Substitutions in a minibinder against a Bradyrhizobium DUF1360 protein

The target is a DUF1360 domain-containing protein from Bradyrhizobium.

Target sequence: MPPKKRSALIKPAILIELACHTCMGTALGLGFALALTQLDAFGISRLIAHSPDPHITFMIFVGTLTLSFAVGSTLTGFVFTMMEER

Starting binder sequence: NPKFSEELVKELKRIRLKIVKKIMKIQLALIRQMIKTQKPVPGPTKEIARIMLFLVRQEVELAPEGLGPDEEVEEVAEEITEEIEEIEEALN

The predicted pose of the binder on its target:
Amino acid sequence: MPPKKRSALIKPAILIELACHTCMGTALGLGFALALTQLDAFGISRLIAHSPDPHITFMIFVGTLTLSFAVGSTLTGFVFTMMEER
Amino acid sequence: NPKFSEELVKELKRIRLKIVKKIMKIQLALIRQMIKTQKPVPGPTKEIARIMLFLVRQEVELAPEGLGPDEEVEEVAEEITEEIEEIEEALN
Repeated sequence: MPPKKRSALIKPAILIELACHTCMGTALGLGFALALTQLDAFGISRLIAHSPDPHITFMIFVGTLTLSFAVGSTLTGFVFTMMEER
Repeated sequence: NPKFSEELVKELKRIRLKIVKKIMKIQLALIRQMIKTQKPVPGPTKEIARIMLFLVRQEVELAPEGLGPDEEVEEVAEEITEEIEEIEEALN
């Protein structure tokens, strides 16, 4: 007999939790990226301003950094915590 | 249920790898877009691109540690690394 129905029900709930943690990482990354560009930390704002198209460069940098946090959250953080909680 | 937990962990690993691969692909696409719109690529844009590529390289290094090494993780790591190298050559 294939795995029990409880396995199938638990699987969707765990997928929702994974999506929530990835979204949390994305939100934190967005906040951090915006803070870095607004506070001119490490000269990032200056590098962006000296590019030929500062608006596109800004959006791409913020997007990439935001996505880095999403990757980190997916790989390391919240999923293991939820599994240990069992 | 050790067997139950193993199958769940394995399936979660596969889903997490899929999400991470897609995100890294999007990151590389964004970097390619930035480079494409600013040819010839000026020095500030090169520095920003190198920073972003460094971040993606760190993500590639983190994947085996976070998901555990296996054939699928290594395949994704190689694919992303090749794309990183292609972009780095385009910056020269």

All structures and outcomes here come from computational prediction rather than measurement.

The first mutant of the binder carries L12->Y, E47->V and E59->N, and its predicted binding is weaker than that of the starting design. Y12, in helix 1, keeps target I14 and adds target L18, while V47, in helix 2, still meets target L47. The shorter N59 hydrogen-bonds to the backbone of target S68 instead of its side chain and stops packing against it. That may be the cost, but no substitution is isolated.

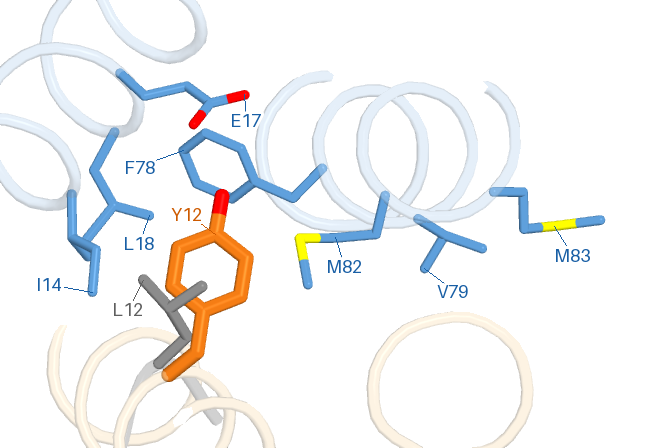
Binder L12->Y near target I14, L18 and F78, with the old side chain in gray, the new one in orange and target residues in blue. Each close-up shows one of several predicted models, with close polar atoms joined by dashes; the text follows the consensus of the predictions, so the two can differ.

Together, Q33->R, I48->S and L67->G are predicted to destabilize the complex greatly. In the starting design, binder I48 lies against target L47, I48 and T57, binder L67 meets target L75, and binder Q33 has no consistent partner. The mutant cannot be placed reliably, but removing hydrophobic side chains from both ends of the helix 2 binding surface is a plausible cause.

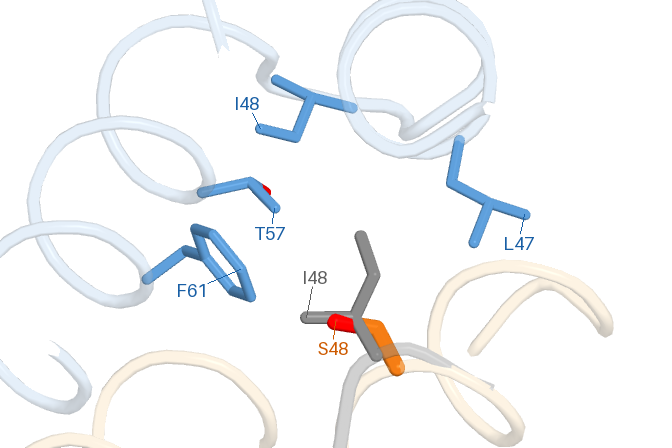
Binder I48->S, overlaid on the earlier design's pose, with target L47, I48, T57 and F61.

If the binder is given I23->A, Q38->N and L55->F, it is expected to bind worse. Alanine trims a side chain that covers target L67 and V71, asparagine shortens one that hydrogen-bonds to target T57, and phenylalanine enlarges one that grazes target L65 and S68. The mutant's position is uncertain, so lost reach and added bulk both remain possible explanations.

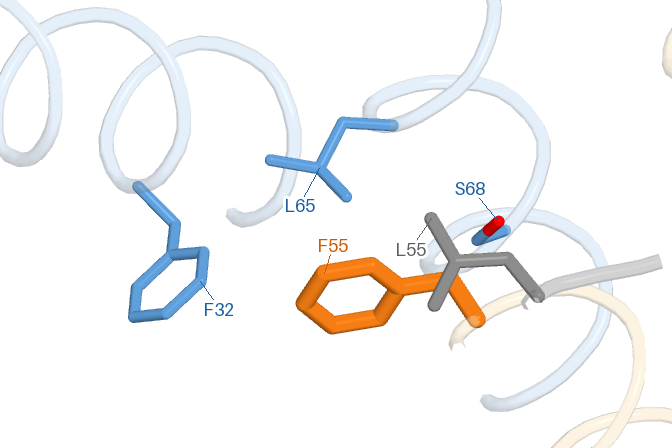
Binder L55->F with target F32, L65 and S68.

With E59->G alone in place, predicted binding is weaker than for the starting design. The glutamate hydrogen-bonds to target S68 and rests against target S68 and V71, whereas the mutant has no well-defined binding mode. Glycine offers no side chain and also favors helices poorly, so it may loosen helix 2 as well as vacate the site.

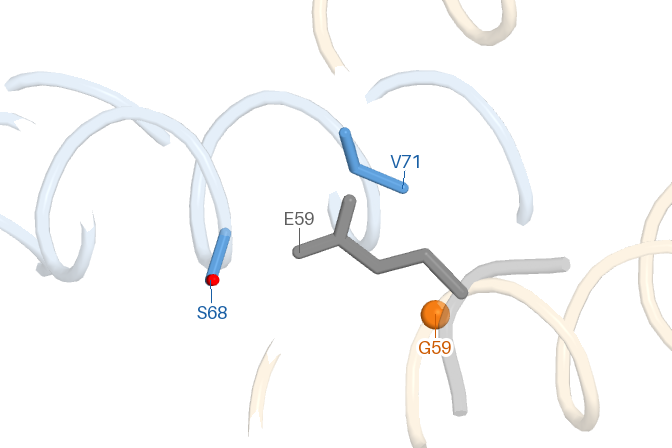
Binder E59->G with target S68 and V71.

The substitution L8->V leaves the predicted stability of the complex about unchanged. Near the start of helix 1, leucine contacts target I14, while valine contacts L9 in a target loop. One hydrophobic contact appears to make up for the other, and the starting design is retained.

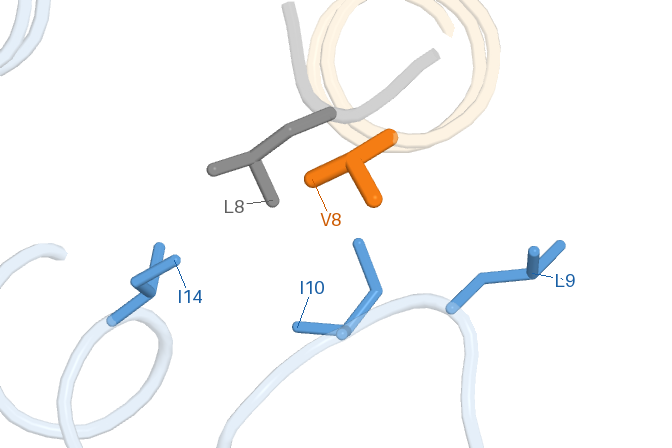
Binder L8->V with target L9, I10 and I14.

A binder given L30->V, L55->I and L67->I is expected to bind worse. Binder L30 lightly brushes target I60, T64 and L67, binder L55 skims target L65 and S68, and binder L67 rests on target L75. No dependable contacts emerge for the mutant. Each replacement stays hydrophobic but branches closer to the backbone, which may suit these helical sites less well than leucine does.

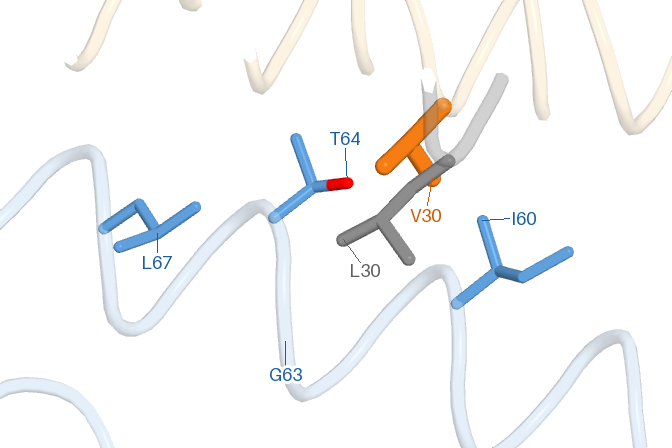
Binder L30->V with target I60, G63, T64 and L67.

With L12->I, Q38->G and L62->I in place, predicted binding is far weaker. Originally, binder L12 meets target I14, binder L62 meets target L75, and binder Q38 lies against target P52 while hydrogen-bonding to target T57. The mutant's placement is unresolved. Glycine cannot supply the glutamine's side-chain contacts, although the reshaped side chains at 12 and 62 may also contribute.

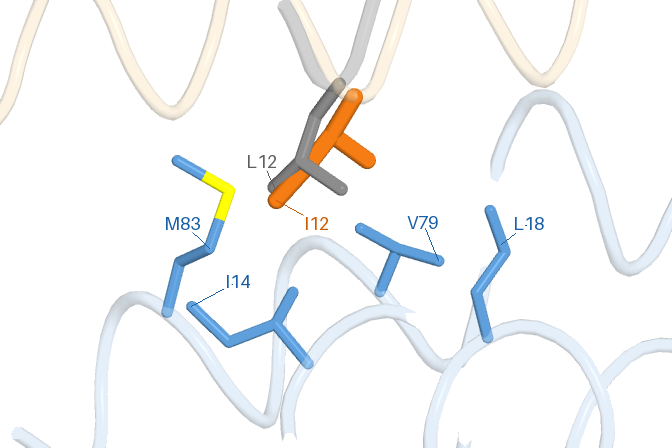
Binder L12->I, overlaid on the earlier design's pose, with target I14, L18, V79 and M83.

Combining F4->H, I23->Y and I51->Y strongly destabilizes the modelled complex. Binder F4 has no lasting contact and binder I51 only grazes target I44 and L47, but binder I23 sits directly against target L67 and V71. A large ring with a polar tip may fit that aliphatic patch poorly, though there is no trustworthy mutant structure to confirm this.

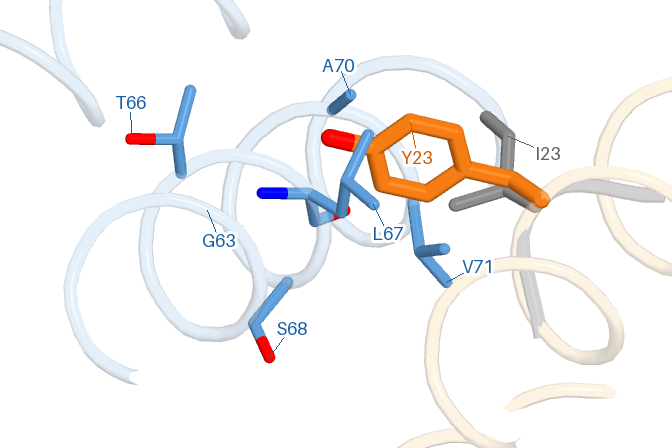
Binder I23->Y, overlaid on the earlier design's pose, with target G63, L67, A70 and V71.

Given F4->R, the binder is expected to bind much as before. The phenylalanine in this N-terminal loop has no regular partner, and arginine makes only a glancing contact with target L9, so little seems to be gained or lost. The starting design remains the best design so far.

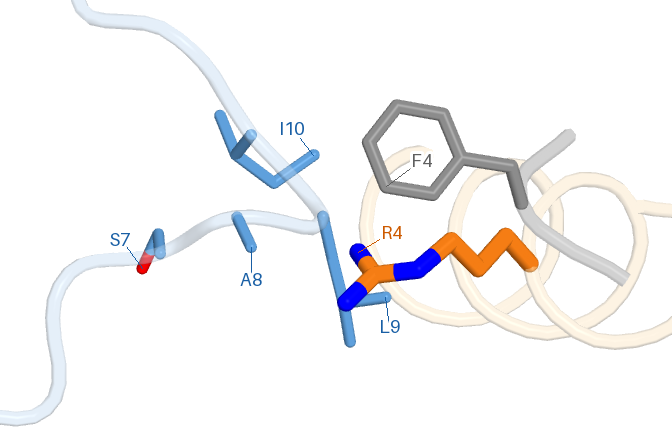
Binder F4->R with target S7, A8, L9 and I10.

With L8->E and M52->L in place, predicted binding is stronger than for the starting design. Binder position 8 moves from target I14 to target I10. In helix 2, L52 keeps the methionine's contacts with target F61 and T64 but gives up target I60, and elsewhere binder V9 gains target M82. The less flexible leucine or a resettled start of helix 1 could be responsible. Both substitutions are carried forward.

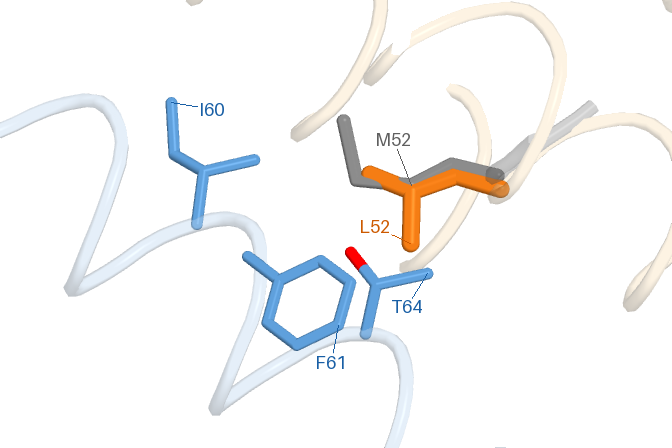
Binder M52->L with target I60, F61 and T64.

Adding F4->Y, Q33->K and M34->L is predicted to stabilize the complex. Binder F4 by now reaches target I14, M82 and E85, of which tyrosine keeps only I14 in this model. Binder K33 gains a contact with target I60, perhaps through its long aliphatic stem, and binder L34 preserves the packing against target T57 and I60. Better coverage around target I60 may explain the gain, and all three substitutions are kept.

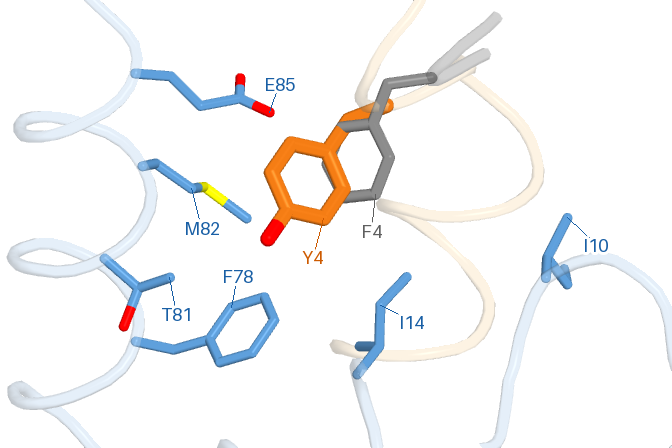
Binder F4->Y with target I14, T81, M82 and E85.

If this design is given N1->R and V20->L, it is expected to bind far worse. Binder position 1 stays free of the target, and L20 meets target V71, T74 and L75 just as valine does. However, binder R16 loses target L18 and its hydrogen bond to the target L75 backbone, and binder L62 also loses target L75. The larger leucine may wedge the surfaces apart.

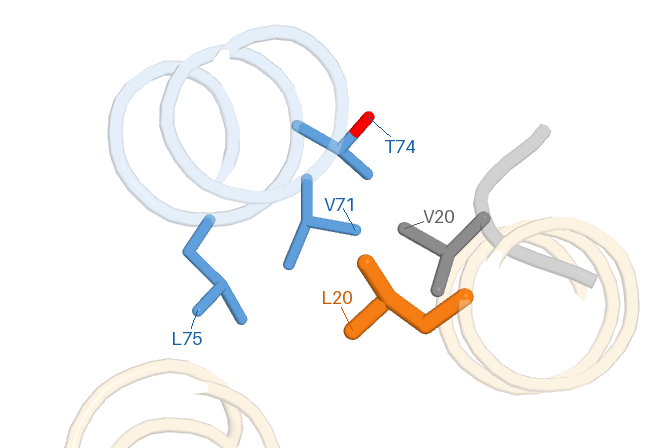
Binder V20->L with target V71, T74 and L75.

With N1->G, I19->F and G66->Y in place, computed binding is stronger than for the best design so far. Where glycine scarcely reaches target L75, Y66 spreads across target L75, T76 and V79. Binder F19 keeps target L18 and trades target T74 for T22, while binder position 1 remains unengaged. Elsewhere, binder Y4 gains target T81, binder K13 gains target F78, and binder R16 hydrogen-bonds to target H21 in place of the target L75 backbone. Binder L62 loses target L75. Filling the space at 66 is a plausible but untested source of the gain, and all three substitutions are carried forward.

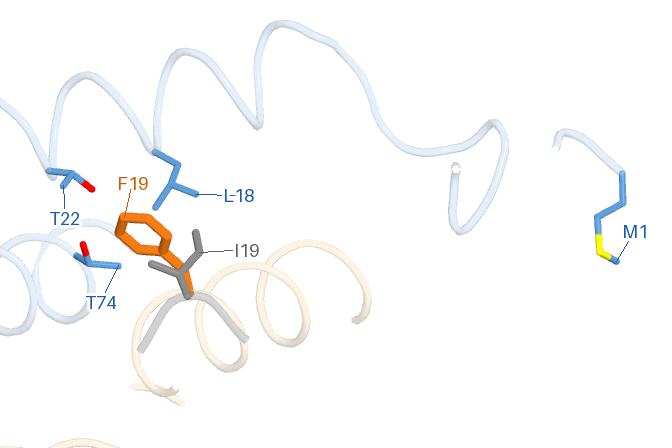
Binder I19->F with target L18, T22 and T74.

The set K13->F, E59->N and L67->V destabilizes the predicted complex. Despite being hydrophobic, F13 fails to keep the lysine's contact with target F78. The smaller binder V67 also loses target F78 and only skims target L75, while N59 again bonds to the backbone of target S68. Binder I31 gains target T64 as binder L30 loses target I60. Uncovering target F78 may add to any cost of the asparagine.

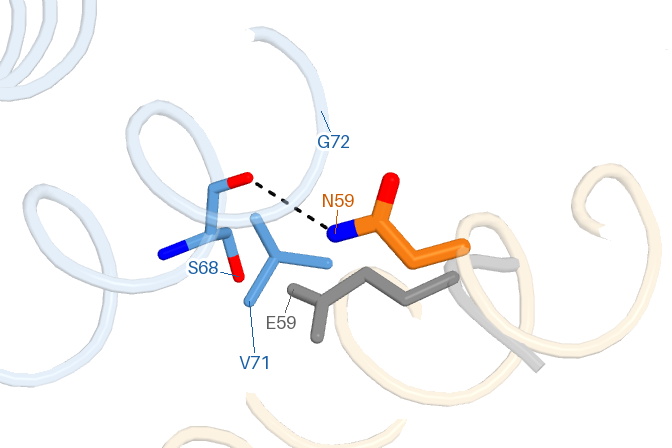
Binder E59->N with target S68, V71 and G72.

Given R16->V alone, the binder is expected to bind better. The arginine in helix 1 lies against target L18, T74 and F78 and hydrogen-bonds to target H21 and the T74 backbone. Valine keeps only the packing against target T74. Nearby, binder L12 takes over target I10 from binder I15, and binder V20 loses target T74. These contacts do not explain the gain, but valine may avoid the cost of confining a long, charged side chain on a largely nonpolar surface. The substitution is kept.

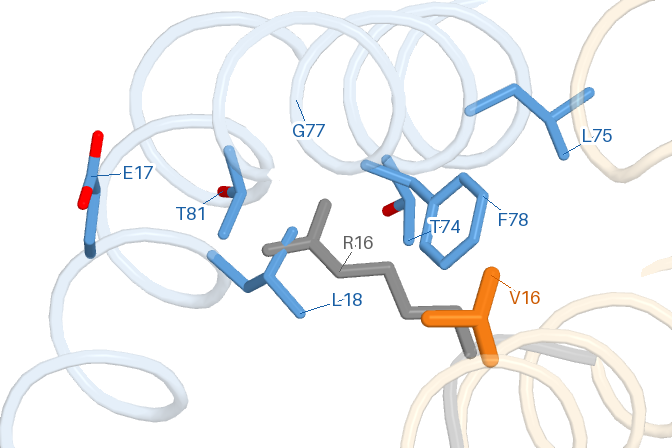
Binder R16->V with target L18, T74, L75 and F78.

With F19->N, L34->M and Q38->H in place, predicted binding is about the same as for the best design so far. N19 gives up target T22 and T74, M34 keeps target I60 but not T57, and H38 stays on target P52 without the hydrogen bond to T57. Binder K33 loses target I60, and binder I48 exchanges target T57 and F61 for target I48. Why these losses cost so little is unclear, and the mutant is not adopted.

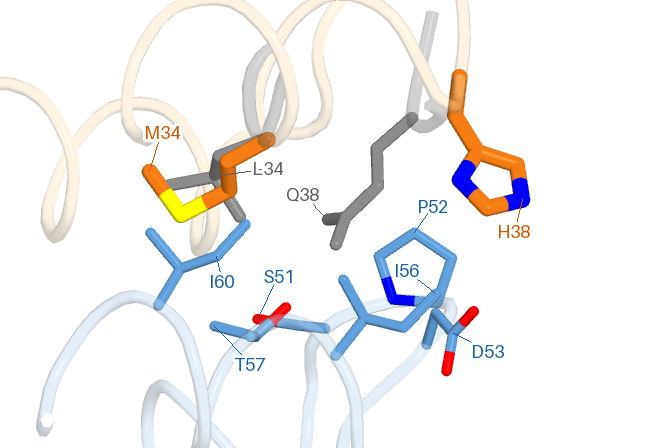
Binder Q38->H and L34->M with target P52, I56, T57 and I60.

Introducing I48->M, E59->A and Y66->F leaves the complex's computed stability essentially unchanged. M48 retains target L47, T57 and F61, and F66 retains target L75, T76 and V79 without a hydroxyl group. Binder K33 gains target I56, while binder L12 loses target I10. A59 forfeits the hydrogen bond to target S68 and hardly reaches target V71. Alanine favors helices more than glycine or asparagine does, so helix stability may matter more here than that bond, unless the other substitutions compensate. None is carried forward.

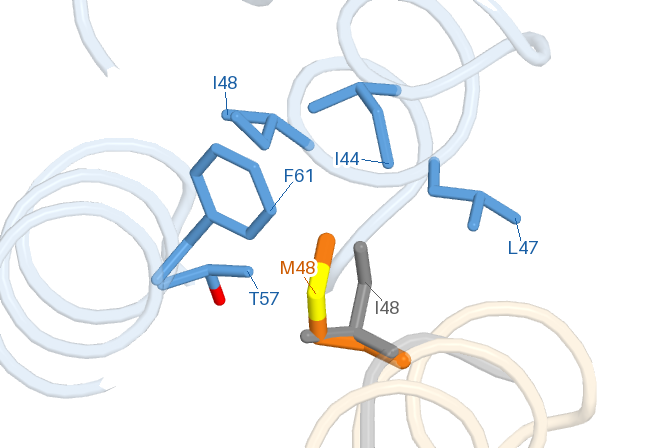
Binder I48->M with target L47, I48, T57 and F61.

If the binder is given Y66->L, it is expected to bind about equally well. Leucine holds target L75 and V79 but not T76, and binder L62 regains target L75. An aromatic ring therefore seems unnecessary for covering this hydrophobic patch. The tyrosine is retained.

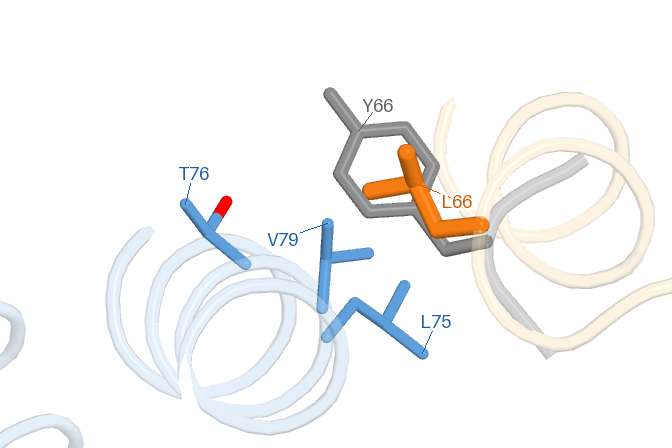
Binder Y66->L with target L75, T76 and V79.

The best design overall is the mutant that introduces R16->V, which also carries N1->G, F4->Y, L8->E, I19->F, Q33->K, M34->L, M52->L and G66->Y. Its predicted binding is far stronger than that of the starting design, and its interface is modelled with confidence.

Final binder sequence: GPKYSEEEVKELKRIVLKFVKKIMKIQLALIRKLIKTQKPVPGPTKEIARILLFLVRQEVELAPEYLGPDEEVEEVAEEITEEIEEIEEALN

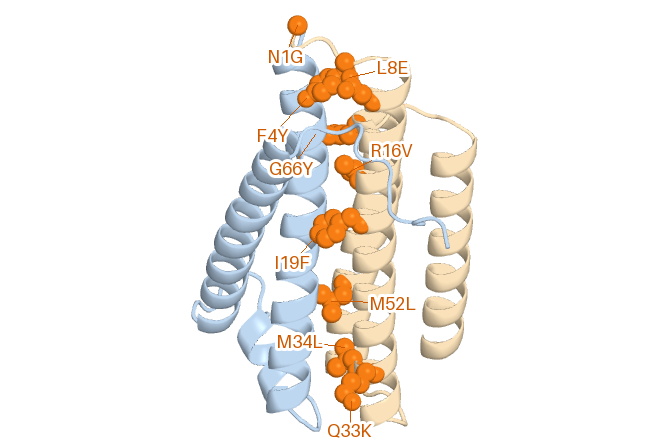
The whole final complex, with the target in pale blue, the binder in pale orange and side chains that differ from the start as orange spheres.

Against this target, the predictions favor a mostly hydrophobic face formed by two helices. On helix 1, compact binder V16, V20 and I23 cover target L67, V71, T74 and L75, binder L12 meets target I10, I14, L18 and F78, and binder L30, K33 and L34 gather around target I60. On helix 2, isoleucine or methionine at 48 and leucine at 52 cover the region around target F61. Tyrosine, phenylalanine or leucine at binder 66, together with leucine at binder 67, covers target L75, F78 and V79.

Polar contacts run from binder Q27, which is never varied, to target T64 and S68, from binder Q38 to target T57, and from binder E59 to target S68. The hydrogen bonds at 38 and 59 appear dispensable in some combinations, as does the ring at binder 19, and binder positions 4 and 8 accept varied side chains. Single substitutions argue against arginine at binder 16 and glycine at 59. With less certainty, because the evidence comes from combined substitutions, the predictions also disfavor leucine at binder 20, alanine or tyrosine at 23, glycine or asparagine at 38, serine at 48, asparagine at 59, and glycine, valine or isoleucine at 67.